A protein surface that mixes charges with greasy side chains poses a double problem: a partner must replace the water around the charged groups while also fitting closely against the hydrocarbon. The site considered here, on a Vibrio bifunctional hydroxymethylpyrimidine kinase/phosphomethylpyrimidine kinase, is such a surface, made of helices, a loop and the start of a strand. The binder is an antibody Fv, with each chain numbered sequentially. Nothing here is measured: the structures are computed, and every effect on binding reflects a model's judgment of the predicted interface.

Target sequence: MPMADVIVSSKYVLEQFTGVKISDVESATQACQKALEMGPKLILVTNIELEEHFTMMLATPKSIYISQRPMLDFETPPAGVGELTAVVFTTCLVKRMSPVAALRHTNNAVYGVLELTYDNGSSELETIAGQYEFVEPTFDFPVKKLMALSMV

Starting design: VH: EVQLVESGAEVKKPGSSVKVSCMASGGSVRRQAFSWVRQAPGQGLEWMGGILSRLGLLNYAQKFQGRVTITADASTSTVYMELSSLRSEDTAVYYCARVILLVDGGRILWVMKVWGQGTTVTVSS VL: QSALTQPASLSGSPGQSITISCSGSSSDGINMDMASWYQQHPGKAPKLIIYDVDYRPSGVSDRLSGSKSGTTASLTISGLQAEDEADYYCSSPDSKDRVVFGGGTKLTVL

Predicted starting complex, target first:
């Protein structure tokens, strides 16, 4: 898939791009569908907070998928999580992983780095100490298909 | 990529203990999860337990509770399984495995993704 | 006696599809939503082929697929080949997050 067809976006940026406020799965889906109408073929929303879970949403023309991870209660949240998420996801796509496999791997890897950062009490992402999480994540979080985007 | 190399075959007498080692390279024994699985001749797989030492996670199969001890030593990059009070039915191949922890709905499965070559332990009098 | 029930043996011809079943009971605390499958050739260590019911790790042939209906997980192998001849084990967690293996299925390709 050409990378020009892929958007990786925070919730906030997607809200600004589409004019849709995102407060739940349904409104996130609506925002993604609107963004898909504008030309992109793949949307990743990196940071939807739902009921104590951190949720990533992947939207394709055919289906909506999510992968969730536990929220970590940082005293001072580390900067750069969105950037890390984007780099991991796009790297997975460049390596020709399917978008669903990329979503799964990205959530697992980012959580592995975040959890290590949290456990160490670090104020900065432990990308070097946690580098094995990019290859072989410790934790695995399922990808769930929420809906087929039916165009029958 | 993590590679797992187990210690060599052992012959033991009933009532003794065995400690099988599993050297992990290309990873972190402290930060990654590991399990031990055994297989008696002609029999199926039996999970013995698993460890993720950084988080203090340790779980043993009920059958082996009280006889098995799983430990990890980061300084030597080695995971150990010690089985005490050996009996002839403990004759088996003992596998170590690098685990990915599948987490869904508050439930955990120790998924054995990378396996060692196995260590044959023979218990005979 | 495993809490996961598999047929002891199955056979099929090259090119056919075969399905191996694995049944657990929720009354035993078995979570079939997390079912996994391992393949073992004679004299070799087991190999993970499917986990999380239907997720195939990289490097596993797309001829192998997993599914679940109720408390029964299934492994389907399409286009059977000689190398598919092996023992197959399903696995699921019990109520204390301990791993339970099925008794195994010996698959013969005739």
């Amino acid at each position: 898939m050409p990378m020009a067809d892929v958007i990786v976006s925070s919730k906030y940026v997607l809200e600004q791009f589409t004019g849709v406020k995102i407060s739940d799965v349904e409104s996130a889906t609506q925002a993604c569908q609107k963004a898909l109408e504008m030309g992109p073929k793949l949307i990743l929303v990196t940071n939807i907070e739902l009921e104590e879970h951190f949720t990533m949403m992947l939207a394709t023309p055919k289906s909506i998928y999510i992968s969730q991870r536990p929220m970590l209660d940082f005293e001072t949240p580390p900067a750069g999580v969105g950037e890390l998420t984007a780099v991991v996801f796009t790297t997975c796509l460049v390596k020709r992983m399917s978008p669903v496999a990329a979503l799964r791997h990205t959530n697992n890897a980012v959580y592995g780095v975040l959890e290590l950062t949290y456990d160490n009490g670090s104020s900065e992402l432990e990308t070097i100490a946690g580098q094995y999480e990019f290859v072989e994540p410790t934790f695995d979080f399922p990808v769930k298909k929420l809906m087929a985007l039916s165009m029958v | 990529e993590v590679q797992l190399v187990e210690s060599g075959a052992e012959v033991k007498k009933p009532g003794s203990s065995v400690k099988v080692s599993c050297m992990a390279s290309g990873g972190s024994v402290r930060r990654q999860a590991f399990s031990w699985v055994r297989q008696a001749p002609g029999q199926g797989l039996e999970w013995m337990g698993g460890i993720l030492s950084r988080l203090g996670l340790l779980n043993y199969a009920q059958k082996f509770q009280g006889r098995v001890t799983i430990t990890a030593d980061a300084s030597t990059s080695t995971v150990y399984m010690e089985l005490s009070s050996l009996r002839s039915e403990d004759t088996a191949v003992y596998y170590c495995a690098r685990v990915i922890l599948l987490v869904d709905g508050g439930r955990i499965l120790w998924v054995m993704k990378v396996w060692g070559q196995g260590t044959t332990v023979t218990v005979s009098s | 006696q495993s809490a996961l029930t598999q047929p002891a043996s199955l056979s099929g011809s090259p090119g056919q599809s075969i399905t191996i079943s694995c049944s657990g009971s929720s009354s035993d605390g078995i979570n079939m939503d997390m079912a996994s499958w391992y393949q073992q050739h004679p004299g070799k260590a087991p190999k993970l082929i499917i986990y999380d019911v239907d997720y195939r790790p990289s490097g596993v042939s797309d001829r192998l697929s997993g599914s679940k209906s109720g408390t029964t997980a299934s492994l389907t192998i399409s286009g059977l080949q000689a190398e598919d001849e092996a023992d197959y084990y399903c696995s699921s967690p019990d109520s204390k997050d301990r791993v339970v293996f099925g008794g195994g299925t010996k698959l013969t390709v005739l």

At the outset, heavy-chain CDR-H3 runs along the target loop from E136 to P142, and CDR-H2 meets target E115 and D119. Light-chain CDR-L2 faces target R104. This is the first working design.

The first trial makes the heavy-chain replacements R98K + L101Q, both in CDR-H3, and predicted affinity falls sharply. Lysine keeps the salt bridge to target E136 but loses arginine's close packing there. Glutamine keeps the backbone hydrogen bonds to target T138 and D140 and still touches target F139, though a polar amide may suit that ring less well than leucine. Either change could be responsible.

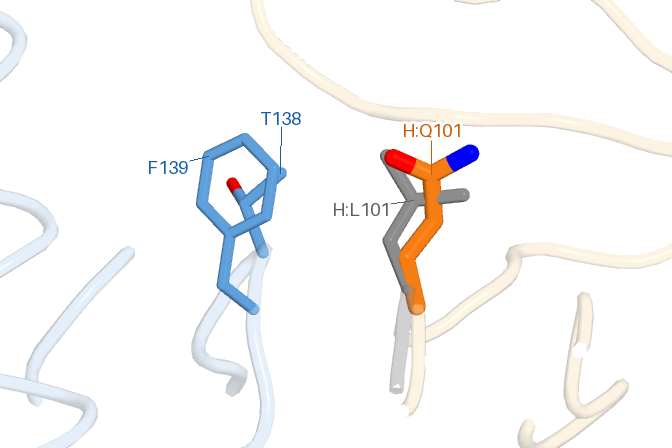
Heavy-chain L101Q beside target T138 and F139, with the old side chain gray, the new one orange and target residues blue. Here and below, any dashes link polar atoms that lie close in one sampled model; a bond that most other predictions lack is treated as absent in the text.

Heavy-chain V103A + light-chain Y55F leaves the modelled interaction about as strong as before. Alanine retains valine's backbone hydrogen bond to target D140 and its contact with target F141, while phenylalanine rests against target R104 as tyrosine does. Neither the valine's branches nor the tyrosine's hydroxyl appears essential, but the pair is not adopted.

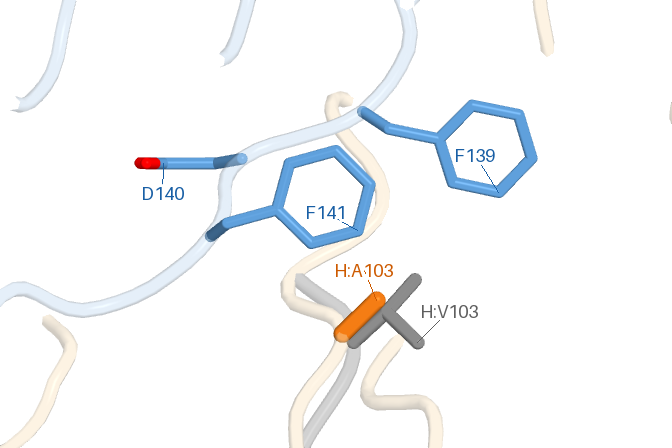
Heavy-chain V103A with target F139, D140 and F141.

With heavy-chain R54H + I100T, the design is predicted to bind better. In CDR-H2, histidine trades arginine's salt bridges to target E115 and D119 for a hydrogen bond to E115 and close contact with both, while heavy-chain R30 and R31 take over the pairing with D119. In CDR-H3, threonine stays against target F139 and D140 and adds a hydrogen bond to the backbone of target P137, which isoleucine's side chain cannot offer. The gain belongs to the pair, and both enter the working design.

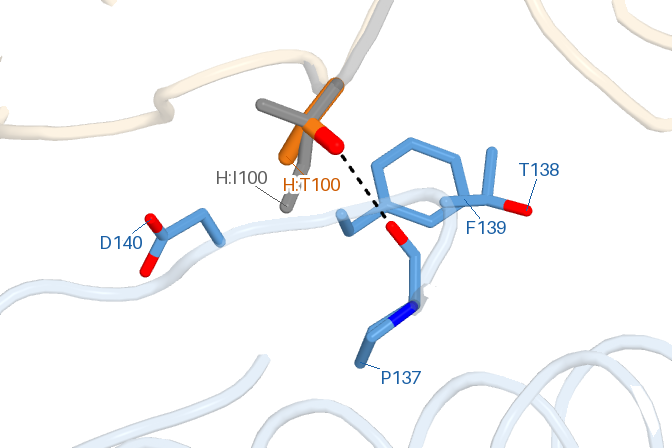
Heavy-chain I100T along target P137, T138, F139 and D140.

Predicted affinity holds level after heavy-chain V111I + light-chain Y55F. The CDR-H3 position makes no lasting target contact with either side chain. The light-chain phenylalanine touches target A101 as well as R104, without evident benefit, and the working design stays as it is.

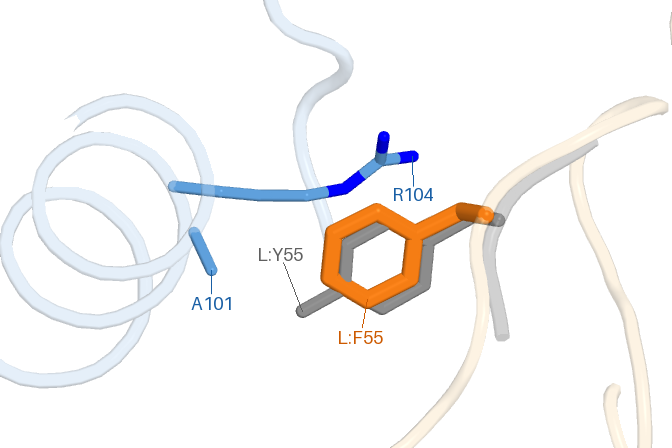
Light-chain Y55F next to target A101 and R104.

Heavy-chain L102Y + D104Y makes the design much less likely to bind, by the model. Both tyrosines keep their predecessors' packing, the first against target D140 and P142 and the second against P142. However, the salt bridge from heavy-chain D104 to target K144 disappears, and light-chain D52 fits less closely against target R104. The lost charge pair and the added bulk are both plausible causes.

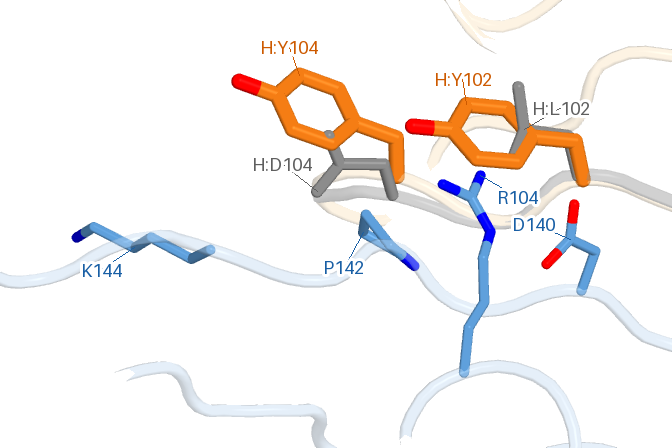
Heavy-chain L102Y + D104Y among target R104, D140, P142 and K144.

The modelled interaction gets weaker with heavy-chain R98E + light-chain D52A. Glutamate puts a negative charge beside target E136 where arginine supplies a positive one, and alanine only grazes target R104, giving up aspartate's salt bridge. Heavy-chain T100 also loses its hydrogen bond to target P137. Heavy-chain K113 steps in to pair with E136, apparently without making up the deficit.

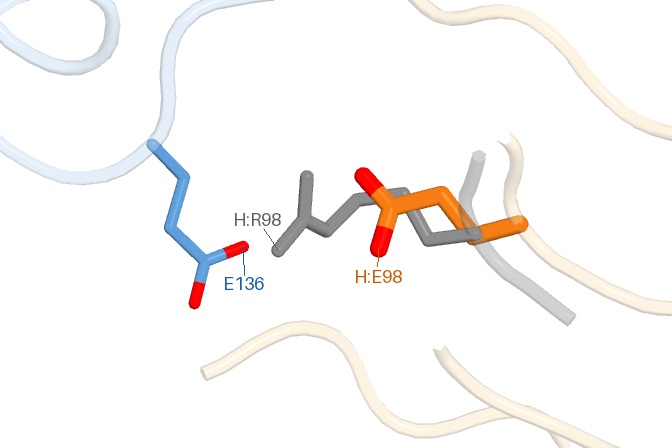
Heavy-chain R98E facing target E136.

Next comes heavy-chain S28D + T100W, which is predicted to bind far worse. The model cannot place this variant reliably, so its contacts are unknown. In the working design, the CDR-H1 serine brushes target Y132 and the threonine sits against the target loop. Tryptophan cannot be expected to reproduce threonine's hydrogen bond and may be too large, although the new aspartate could also contribute.

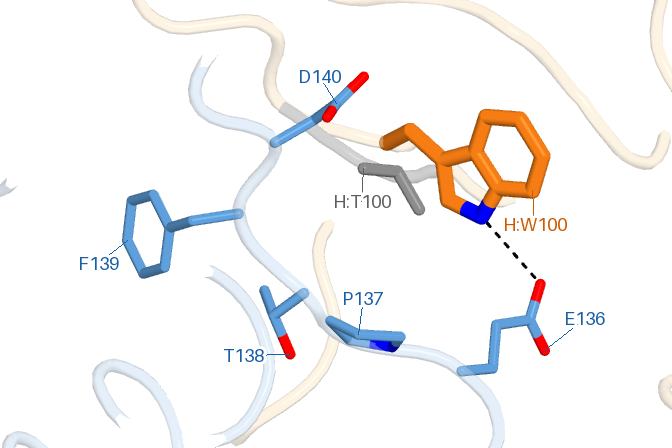
Heavy-chain T100W with the target loop from E136 to D140.

For heavy-chain D104Q + light-chain Y51R, predicted affinity falls. Glutamine remains against target P142 but forms no salt bridge to target K144. The framework arginine exchanges tyrosine's hydrogen bond to target D140 for a salt bridge, yet also brings positive charge near target R104. A charge that suits one neighbour may be repelled by the next.

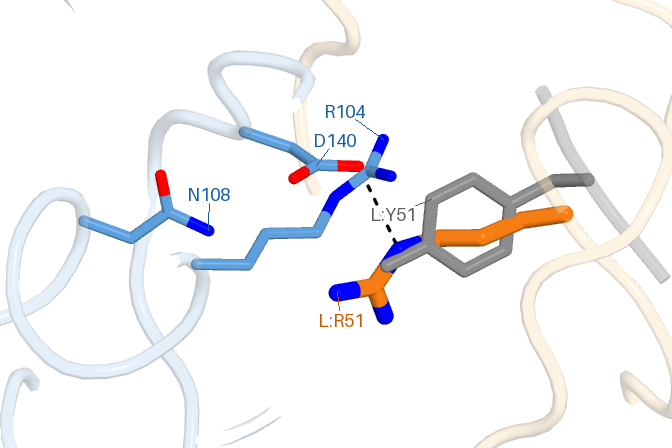
Light-chain Y51R near target R104, N108 and D140.

Heavy-chain L101W + light-chain D52R greatly weakens the modelled interaction. No dependable arrangement of the complex emerges, so any explanation rests on the old contacts. Tryptophan may crowd the place where leucine meets target F139, and arginine would turn the attraction to target R104 into repulsion.

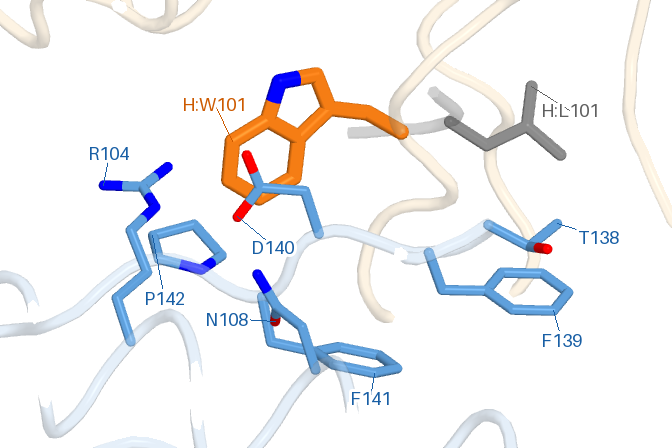
Heavy-chain L101W, laid onto the earlier design's pose, with target R104, N108 and T138 through P142.

The design carrying heavy-chain L55R + light-chain Y55F is more likely to bind, by the model. The CDR-H2 leucine touches only target F139. Arginine keeps that contact and uses its long reach to add a salt bridge to target E115 and a hydrogen bond to target Y111, although heavy-chain R30 and H54 lose their contacts with target D119. The light-chain phenylalanine again lies against target A101 and R104. Since it appears in earlier pairs with no net effect, arginine is the likelier source of the gain. Both are carried forward.

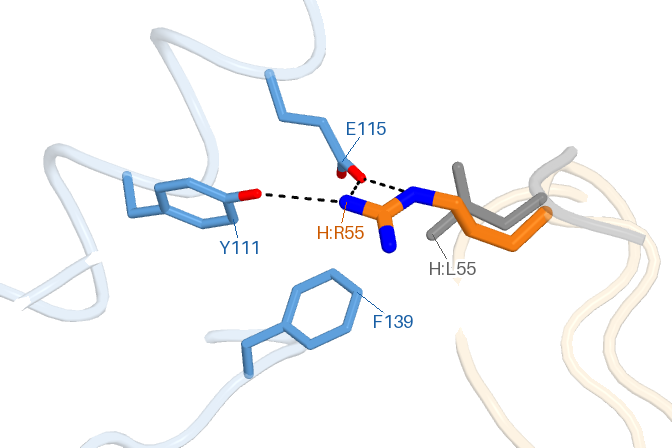
Heavy-chain L55R with target Y111, E115 and F139.

Predicted affinity rises with heavy-chain V99T + L109E, both in CDR-H3. Threonine, like valine, only skims target T138, and neither leucine nor glutamate makes a persistent target contact. Elsewhere, heavy-chain Q32 gains a hydrogen bond to the backbone of target E136. The replaced residues' own contacts do not explain the result, which may be indirect. Both join the working design.

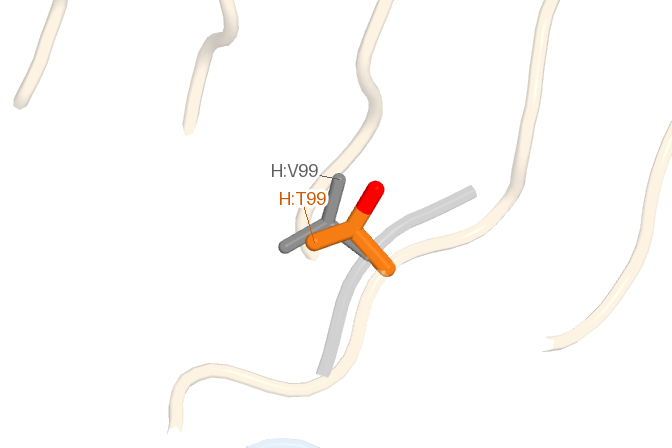
Heavy-chain V99T, with no target residue close enough to be drawn.

Heavy-chain L101F + D104E is predicted to bind much worse. Phenylalanine preserves leucine's backbone hydrogen bonds and still meets target F139, but heavy-chain L52 loses contact with that ring and heavy-chain R55 loses its hydrogen bond to target Y111. Glutamate stays against target P142 but fails to pair with K144, despite having aspartate's charge. Size and reach may matter here as much as chemical class.

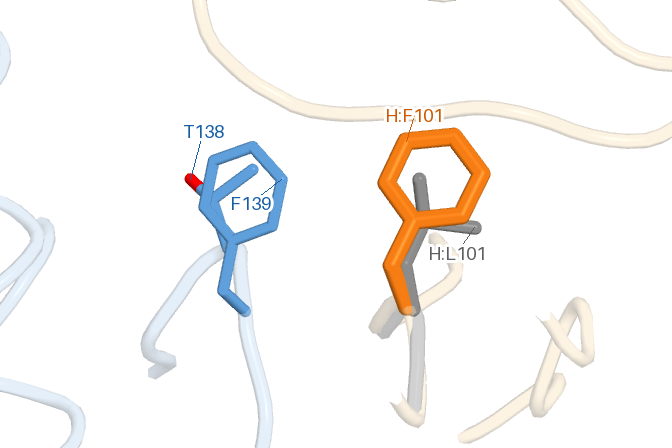
Heavy-chain L101F beside target T138 and F139.

The modelled interaction is essentially unchanged by heavy-chain R98M + L102T. Methionine lies against target E136 without a salt bridge, which heavy-chain K113 supplies instead. Threonine keeps leucine's contact with target D140, adds a hydrogen bond to it and touches target P142. Meanwhile light-chain Y51 lets go of D140, and heavy-chain T100 of target F139. Gains and losses seem to cancel, and the pair is set aside.

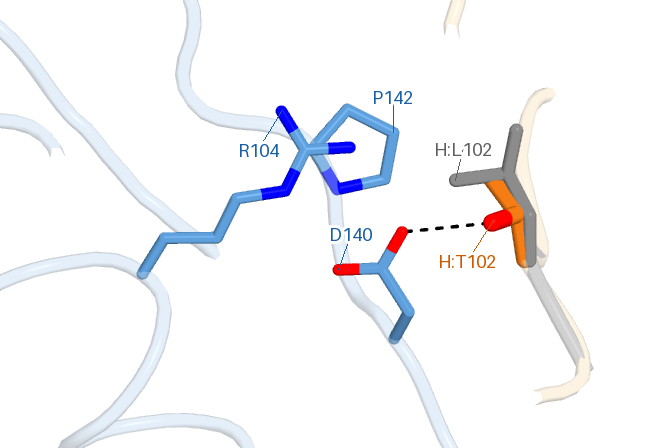
Heavy-chain L102T with target R104, D140 and P142.

With heavy-chain G27D + L101A, the design is less likely to bind, by the model. The CDR-H1 glycine's faint contact with target Y132 is gone in the aspartate. Alanine keeps the backbone hydrogen bonds to target T138 and D140 and still touches F139, but presumably covers less of the ring than leucine does.

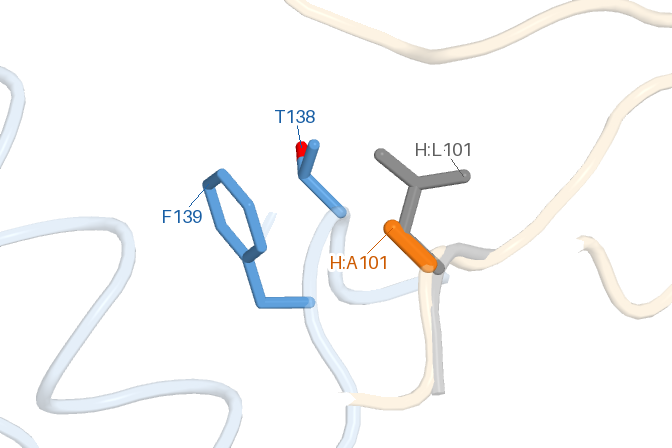
Heavy-chain L101A next to target T138 and F139.

Heavy-chain L101R + light-chain F55N brings a steep fall in predicted affinity. The model finds no trustworthy placement for the variant. Both replacements put polar groups where nonpolar side chains touch the target, leucine at F139 and phenylalanine at A101 and R104, and either could unsettle the fit.

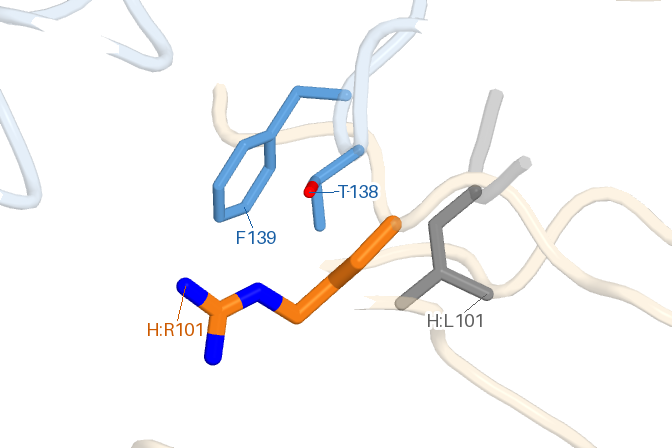
Heavy-chain L101R with target T138 and F139.

The best design overall carries heavy-chain R54H + L55R + V99T + I100T + L109E and light-chain Y55F. It is predicted to bind far better than the starting design, and the model is confident of its interface.

Final design: VH: EVQLVESGAEVKKPGSSVKVSCMASGGSVRRQAFSWVRQAPGQGLEWMGGILSHRGLLNYAQKFQGRVTITADASTSTVYMELSSLRSEDTAVYYCARTTLLVDGGRIEWVMKVWGQGTTVTVSS VL: QSALTQPASLSGSPGQSITISCSGSSSDGINMDMASWYQQHPGKAPKLIIYDVDFRPSGVSDRLSGSKSGTTASLTISGLQAEDEADYYCSSPDSKDRVVFGGGTKLTVL

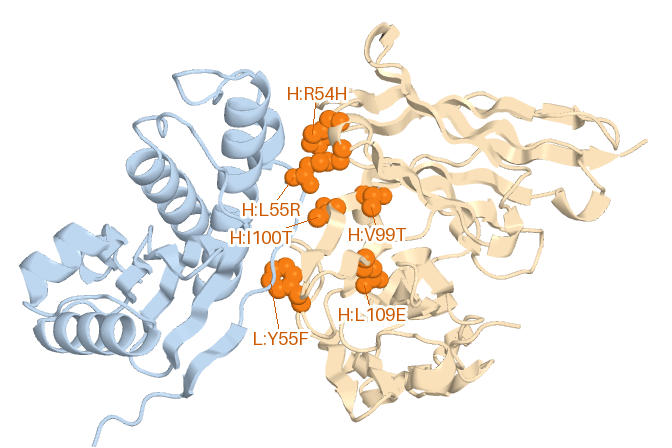
The whole final complex, with the target pale blue, the binder pale orange and side chains that differ from the start as orange spheres.

The predictions favor a binder that follows the target loop backbone to backbone, through heavy-chain L101 and V103, with a small hydrogen-bonding side chain such as heavy-chain T100 beside target P137. Heavy-chain position 101 appears to want leucine against target F139. Every variant with a smaller, aromatic or polar residue there is predicted to bind worse, though each also carries a second replacement.

Around that core, the predictions favor well-placed charges: aspartate at heavy-chain 104 for target K144, aspartate at light-chain 52 for target R104, and a positive partner for target E136, whether heavy-chain R98 or K113. Target E115 is well served by heavy-chain R31, H54 and R55, with R31 also pairing with target D119 and R55 reaching target Y111 and F139. Light-chain position 55 accepts tyrosine or phenylalanine, and heavy-chain 103 appears to tolerate alanine. The features to avoid, by the model, are bulky rings at heavy-chain 100 to 102, like charges near target E136 or R104, and replacements that forfeit the salt bridge to target K144.